Designing a minibinder against the BglII control element

The binder covers a mostly helical surface of the BglII control element from the Bacillus subtilis group, where nonpolar side chains lie among charged ones. It is an 80-residue minibinder that meets this surface with two helices.

Target sequence: MDIRERFGKTVSSIRRKQNLSQEKLAEISKLDRTYIGGVERGERNLSLLNIERLSNALQMEISEVFRLMEGDTHNED

Starting binder sequence: SDEEEERIRAPLRFLYELLEYLYQEIRRFDEAIAAAERRGAPAETVAELRRQKRILRKLVAYALERRGEYEEELERERRS

The two are predicted to dock like this:
């Protein structure tokens, strides 16, 4: 398992459940829209600062985001 | 059953990988703090690095706790 890919899928899932576009998430988190897309596809190295910004923008504790990653129900093989 | 064991083993594998990543990040922050202190960096710079290291340590504590819980669950499943 690639932790970057799992984080990206989790961020995408949470963002979509909140009805946020990638552009809106980028605006809230003060990150580039292109960077958000790369994160969600698992293509970007993660910095703790950026993980913190994304979690805050999604109104979640970092630990809650990681809990969703561990309980991942990606049953689509 | 193998299916029930896999349901436990999948998150357990994730937690082992997460811990490996977190410890690697902590080492990087330890090195960054040491370098900043050697060059006399502003106190604010070192404090921010230490704050980020504290977040990583909290995530380690979380991951260790969850890993222990899954390891206990796996042991119970194998005994049944």
């Amino acid at each position: 398992m690639d932790i970057r890919e799992r984080f990206g899928k989790t961020v995408s899932s949470i963002r979509r459940k909140q009805n946020l576009s990638q552009e809106k998430l980028a605006e809230i988190s003060k990150l580039d829209r292109t960077y958000i897309g790369g994160v969600e596809r698992g293509e970007r190295n993660l910095s703790l600062l950026n993980i913190e910004r994304l979690s805050n923008a999604l109104q979640m504790e970092i630990s809650e985001v990681f809990r969703l990653m561990e309980g991942d129900t990606h049953n689509e093989d | 059953s193998d299916e029930e064991e896999e349901r436990i083993r999948a998150p357990l594998r994730f937690l082992y990988e997460l811990l490996e990543y977190l410890y690697q990040e902590i080492r990087r922050f330890d090195e960054a703090i040491a370098a900043a202190e050697r060059r006399g960096a502003p106190a604010e710079t070192v404090a921010e690095l230490r704050r980020q290291k504290r977040i990583l340590r909290k995530l380690v504590a979380y991951a260790l706790e969850r890993r222990g819980e899954y390891e206990e669950e796996l042991e119970r499943e194998r005994r049944s």

All structures and binding outcomes here are computer predictions, not measurements. Each trial makes substitutions in the working design, the best binder so far, and is compared with it. Substituted positions always belong to the binder.

Problem 1. Does L to H at position 56 cost us anything in binding?

Solution. Yes, predicted binding falls. In the binder's second helix, L56 rests against target L48, and with histidine the model finds no reliable placement for the binder. A polar ring probably suits this nonpolar neighbour poorly. Leucine stays.

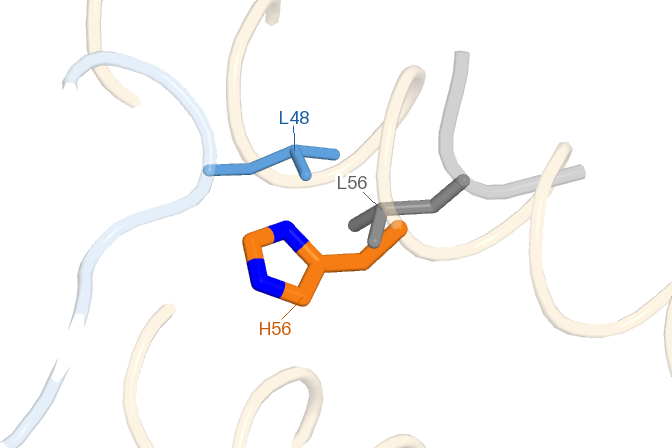
L to H at position 56 beside target L48, with the old side chain gray, the new one orange and the target blue. Here and below, any dashes link polar atoms that lie close in one sampled model; the text counts only contacts that most of the models share.

Problem 2. Should R to I at position 51 with L to M at position 56 be avoided?

Solution. Yes, predicted binding drops. The pair removes binder R51's salt bridge to target E52 and changes the residue against target L48. The complex becomes uncertain, and neither substitution can be blamed separately. Both are discarded.

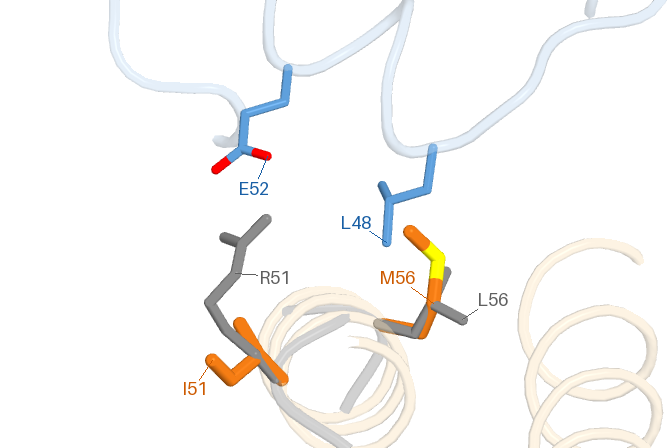
R to I at position 51 and L to M at position 56, overlaid on the earlier pose, with target L48 and E52.

Problem 3. Is R to Y at position 51 harmful or helpful?

Solution. Harmful, the prediction suggests, and no dependable binding mode emerges. Tyrosine cannot replace arginine's positive charge opposite target E52, so the salt bridge probably matters. Arginine stays.

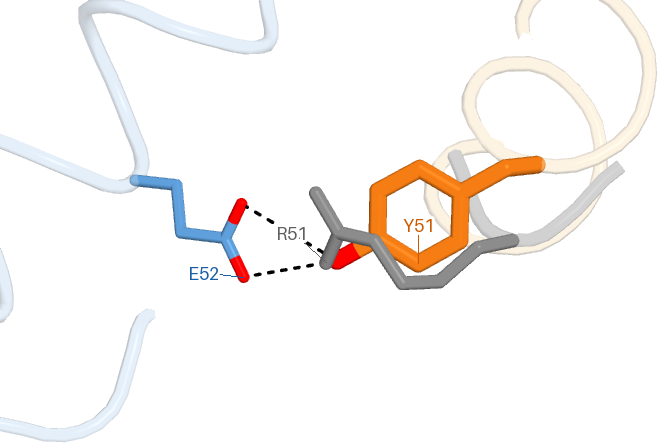
R to Y at position 51, with target E52.

Problem 4. Does Y to W at position 62 strengthen the binder's hold?

Solution. No, predicted binding stays roughly where it was. The second-helix tyrosine touches target R67 and hydrogen bonds to E70. Tryptophan gives up that bond but lies against target F66 and R67, perhaps an even trade. The working design is unchanged.

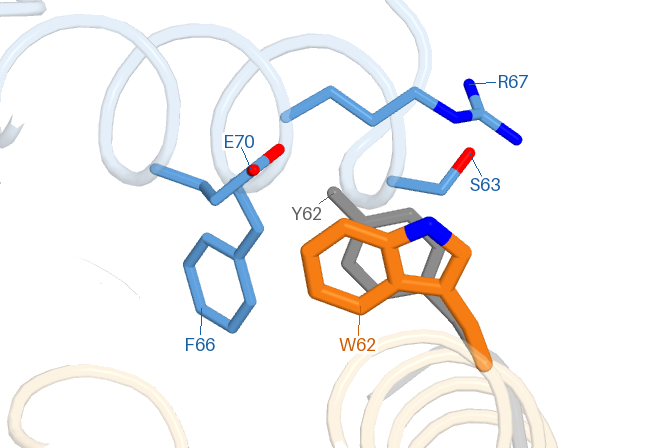
Y to W at position 62, with target S63, F66, R67 and E70.

Problem 5. Will Y to K at position 21 let the binder engage more strongly?

Solution. No, less strongly in the model. This first-helix tyrosine contacts target I3, and with lysine the binder's placement is uncertain. A flexible, charged chain seems a poor replacement for a ring beside isoleucine. Lysine is rejected.

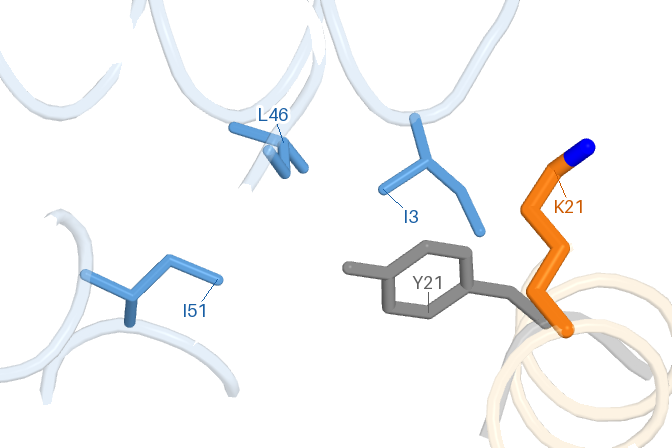
Y to K at position 21, with target I3, L46 and I51.

Problem 6. Classify the effect of Y to F at position 62 on affinity: enhancing, neutral or detrimental?

Solution. Enhancing, as predicted by the model. Removing the hydroxyl ends the hydrogen bond to target E70, but the ring keeps target R67 and reaches S63, which binder L59 now also touches. Packing appears more valuable here than that bond. F62 enters the working design.

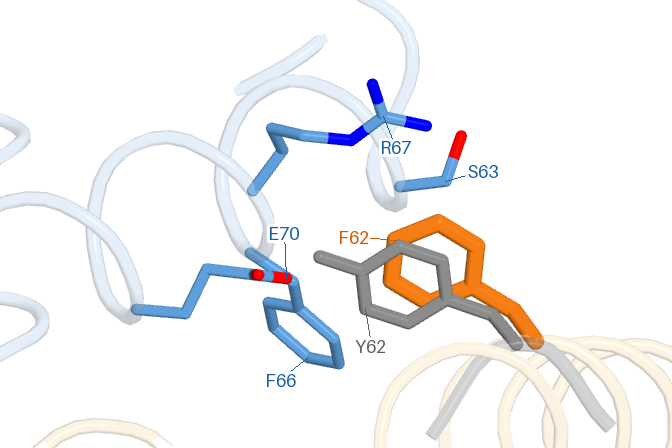
Y to F at position 62, with target S63, F66, R67 and E70.

Problem 7. Does L to W at position 59 with F to L at position 62 cost any binding?

Solution. Yes, much predicted binding is lost, and no convincing complex forms. Binder L59 sits against target I62, S63 and F66, where tryptophan may be too bulky. Losing the ring against target S63 and R67 could also contribute. Neither substitution is kept.

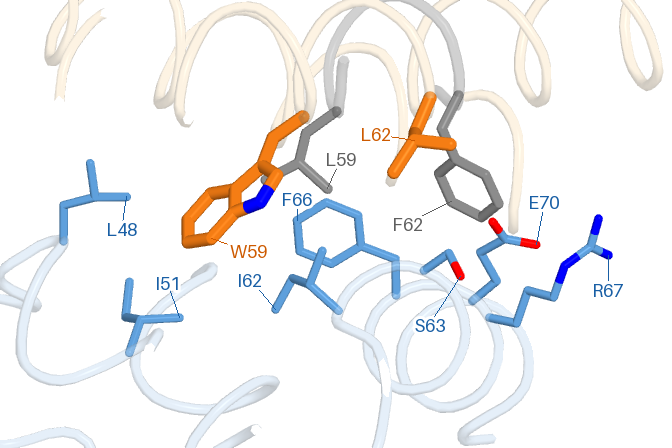
L to W at position 59 and F to L at position 62, with target residues including I62, S63, F66 and R67.

Problem 8. Should Y to F at position 21 be avoided?

Solution. No, it greatly boosts predicted binding. In the working design, tyrosine hydrogen bonds to the backbone of target L46. Phenylalanine instead nestles against target L46, S47 and I51, while binder E25 gains a hydrogen bond to target L48's backbone and binder F29 meets that leucine too. Without its hydroxyl, the ring may settle more fully into this largely nonpolar patch. F21 is kept.

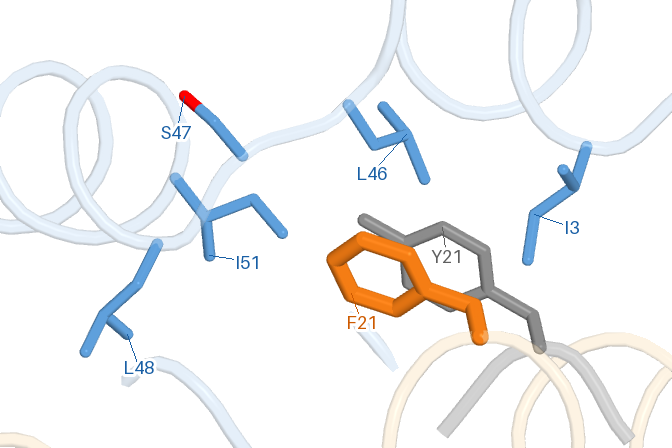
Y to F at position 21, with target I3, L46, S47, L48 and I51.

Problem 9. Is F to T at position 21 harmful or helpful?

Solution. Very harmful, by prediction. Threonine only grazes target I3, leaving L46, S47 and I51 behind, and binder E25 and F29 lose target L48. It is probably too short and polar to fill the ring's space. Phenylalanine stays.

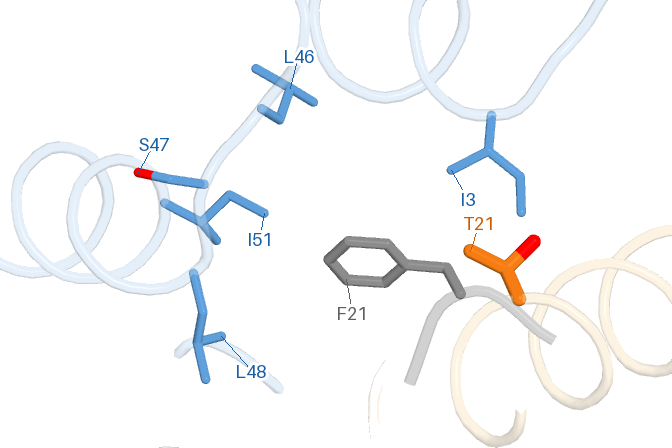
F to T at position 21, with target I3, L46, S47, L48 and I51.

Problem 10. Does F to L at position 21 with F to H at position 62 strengthen the binder's hold?

Solution. No, modelled binding gets weaker. Leucine touches target I3 instead of the patch around L46, and histidine keeps target S63 but loses F66 and R67. Either loss of packing could be responsible. Both phenylalanines stay.

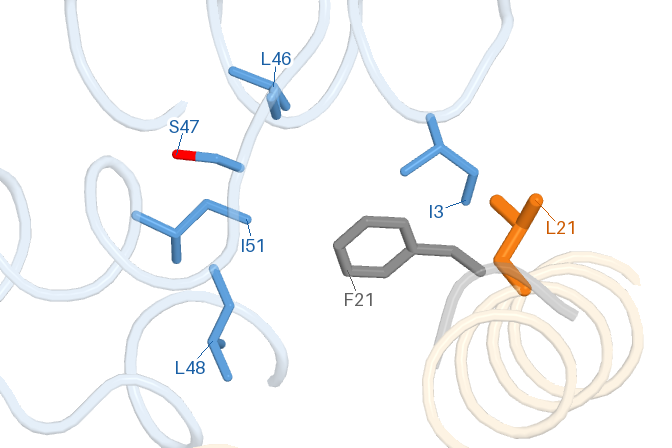
F to L at position 21, with target I3, L46, S47, L48 and I51.

Problem 11. Will P to K at position 11 with L to M at position 56 let the binder engage more strongly?

Solution. No, far less strongly in the model. First-helix position 11 trades contact with target H74 for a hydrogen bond to E70's backbone, while methionine still meets target L48. Binder F21 and F62 lose some packing, and E25 loses its backbone bond. The binder may shift, though which substitution drives this is unclear. Both are dropped.

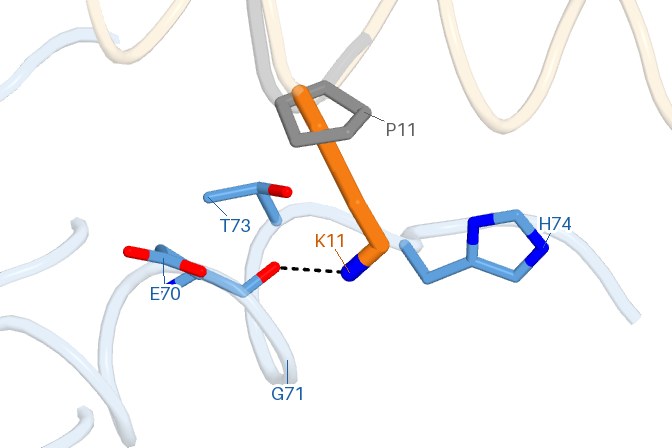
P to K at position 11, with target E70, G71, T73 and H74.

Problem 12. Classify P to I at position 11 with F to Y at position 62: enhancing, neutral or detrimental?

Solution. Detrimental to computed affinity. Position 11 moves from target H74 to E70 and T73. Tyrosine bonds to target S63's backbone but loses F66 and R67. Trial 6 makes the restored hydroxyl the likelier cause, although this pair cannot prove it. Neither is adopted here.

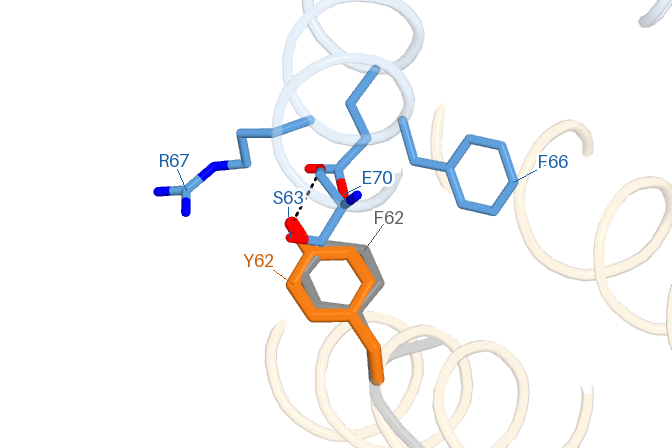
F to Y at position 62, with target S63, F66, R67 and E70.

Problem 13. Does F to W at position 14 cost us anything in binding?

Solution. Yes, the predicted loss is large. This first-helix phenylalanine fits among target I3, R6, M69, E70 and T73. With tryptophan the binder has no trustworthy placement, suggesting that a double ring overfills the site. The substitution is discarded.

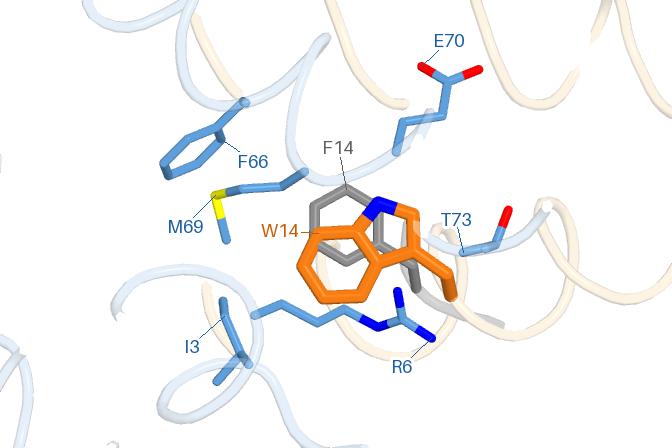
F to W at position 14, with target residues including I3, R6, M69 and E70.

Problem 14. Should E to P at position 25 with L to I at position 59 be avoided?

Solution. Yes, predicted binding drops sharply. Proline loses the bond to target L48's backbone, and binder F21 leaves its patch, while isoleucine retains target I62 and F66. Proline may distort the first helix, but its effect is not isolated. Both are rejected.

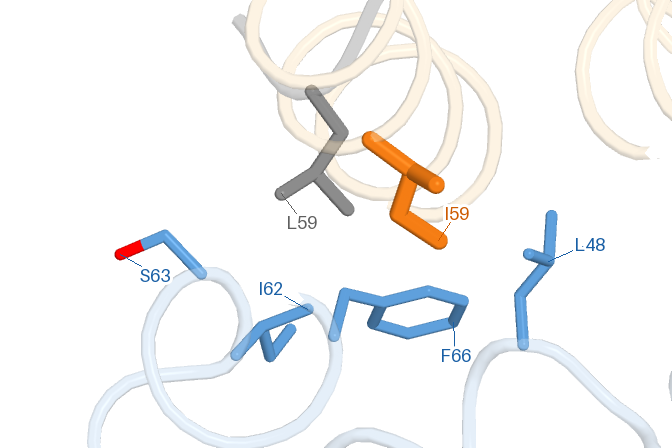
L to I at position 59, with target L48, I62, S63 and F66.

Problem 15. Is E to Q at position 17 harmful or helpful?

Solution. Neither, apparently, in the prediction. The first-helix glutamate rests on target I3 and bonds to its backbone, whereas glutamine only brushes target M1, D2 and I3. That bond and the charge therefore seem dispensable. The working design retains E17.

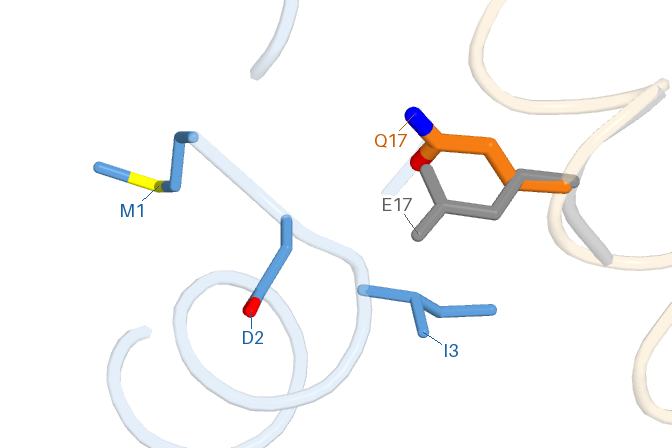
E to Q at position 17, with target M1, D2 and I3.

Problem 16. Does F to Y at position 14 with L to Y at position 15 strengthen the binder's hold?

Solution. Yes, it strengthens predicted binding. Binder Y14 keeps target I3, R6, M69 and E70, loses T73, and adds a hydrogen bond to F66's backbone. Position 15, previously without a stable contact, now touches and hydrogen bonds to target E70. Both hydroxyls appear to find partners, though their contributions cannot be separated. Both tyrosines are kept.

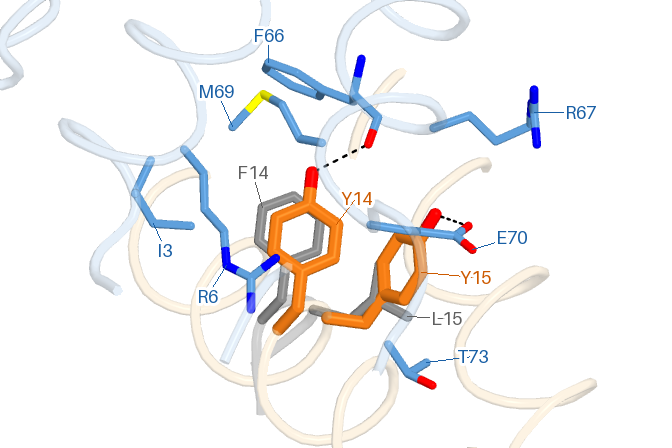
F to Y at position 14 and L to Y at position 15, with target residues including I3, R6, F66 and E70.

Problem 17. Will P to I at position 11 with Q to H at position 52 let the binder engage more strongly?

Solution. Yes, more strongly in the model. Position 11 shifts from target T73 to E70. In the second helix, histidine keeps glutamine's contact with target L48, adds L49 and hydrogen bonds to target E52. A ring that both packs and bonds plausibly suits this mixed surface, but isoleucine may share the credit. Both are carried forward.

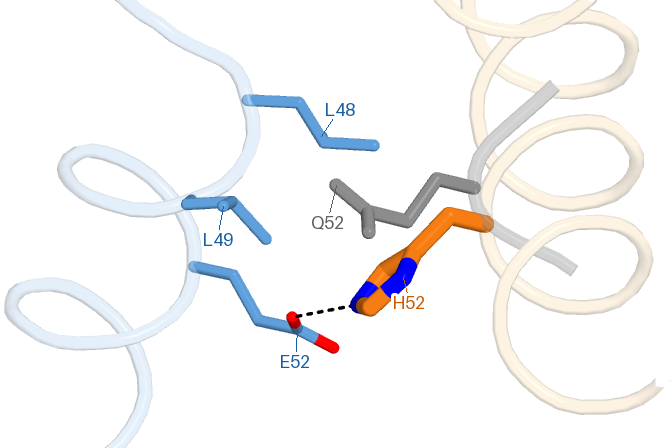
Q to H at position 52, with target L48, L49 and E52.

Problem 18. Classify E to L at position 17 with L to F at position 22: enhancing, neutral or detrimental?

Solution. Strongly detrimental to computed affinity. Leucine keeps target I3 but loses the backbone bond and contact with target D2. Position 22 still meets target F66, yet binder F21 loses target L46 and S47, and binder E25 loses its backbone bond. Since position 17 tolerates glutamine, crowding by the new ring is a reasonable but unproven explanation. Neither is kept.

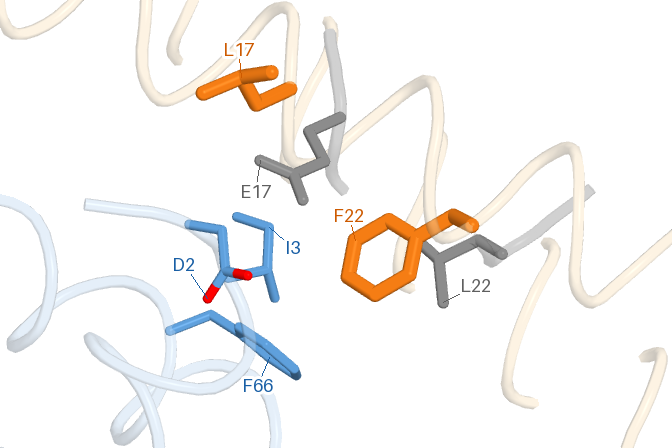
E to L at position 17 and L to F at position 22, with target D2, I3 and F66.

Problem 19. Does Y to G at position 14 with E to S at position 17 cost any binding?

Solution. Yes, predicted binding falls steeply, and the complex cannot be modelled reliably. Glycine removes the ring lying among target I3, R6, M69 and E70 and may loosen the helix, while serine shortens the reach toward target D2 and I3. Either could contribute, and both are rejected.

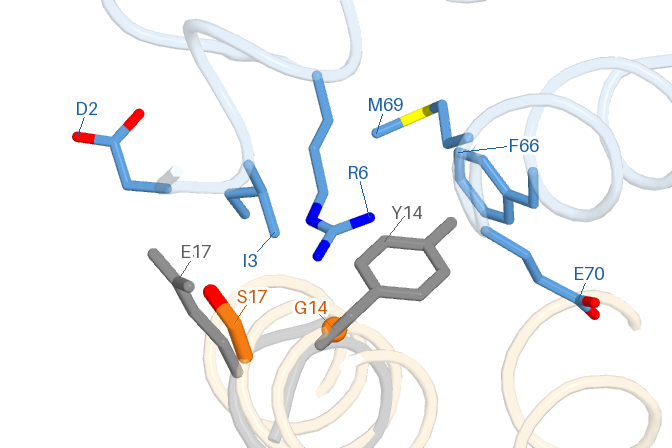
Y to G at position 14 and E to S at position 17, overlaid on the earlier pose, with target residues including D2, I3, R6 and E70.

The best design comes from trial 17 and carries I11, Y14, Y15, F21, H52 and F62. It is predicted to bind far better than the start, with a confidently modelled interface.

Final binder sequence: SDEEEERIRAILRYYYELLEFLYQEIRRFDEAIAAAERRGAPAETVAELRRHKRILRKLVAFALERRGEYEEELERERRS

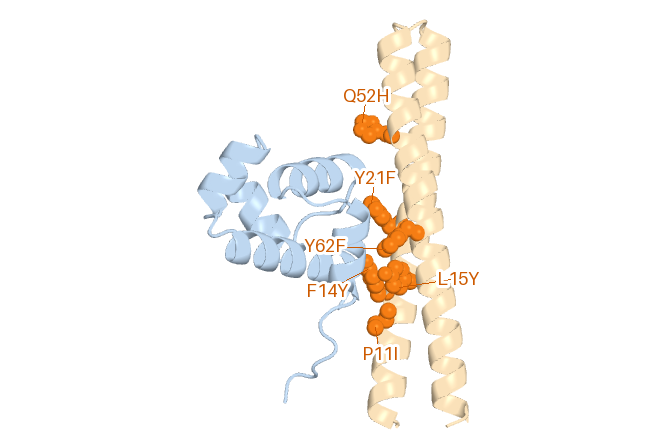
The final complex, with the target pale blue, the binder pale orange and the side chains that differ from the start as orange spheres.

Against this target, the predictions favor single aromatic rings matched to their surroundings. Phenylalanine suits binder position 21, against target L46, S47 and I51, and position 62, against target S63 and R67. Tyrosines are favored as a pair at binder positions 14 and 15, where the target's F66 backbone and E70 offer hydrogen bonds. Around these rings, the favored binder keeps leucines at 56 and 59 on nonpolar surfaces, arginine at 51 opposite target E52, and glutamate at 25 by target L48's backbone, and adds histidine at 52 together with isoleucine at 11.

The predictions argue against tryptophan at binder position 14, lysine or threonine at 21, tyrosine at 51 and histidine at 56. With less certainty, because they are tested only in pairs, they also disfavor proline or glycine in the middle of the first helix and bulky rings at 22 or 59.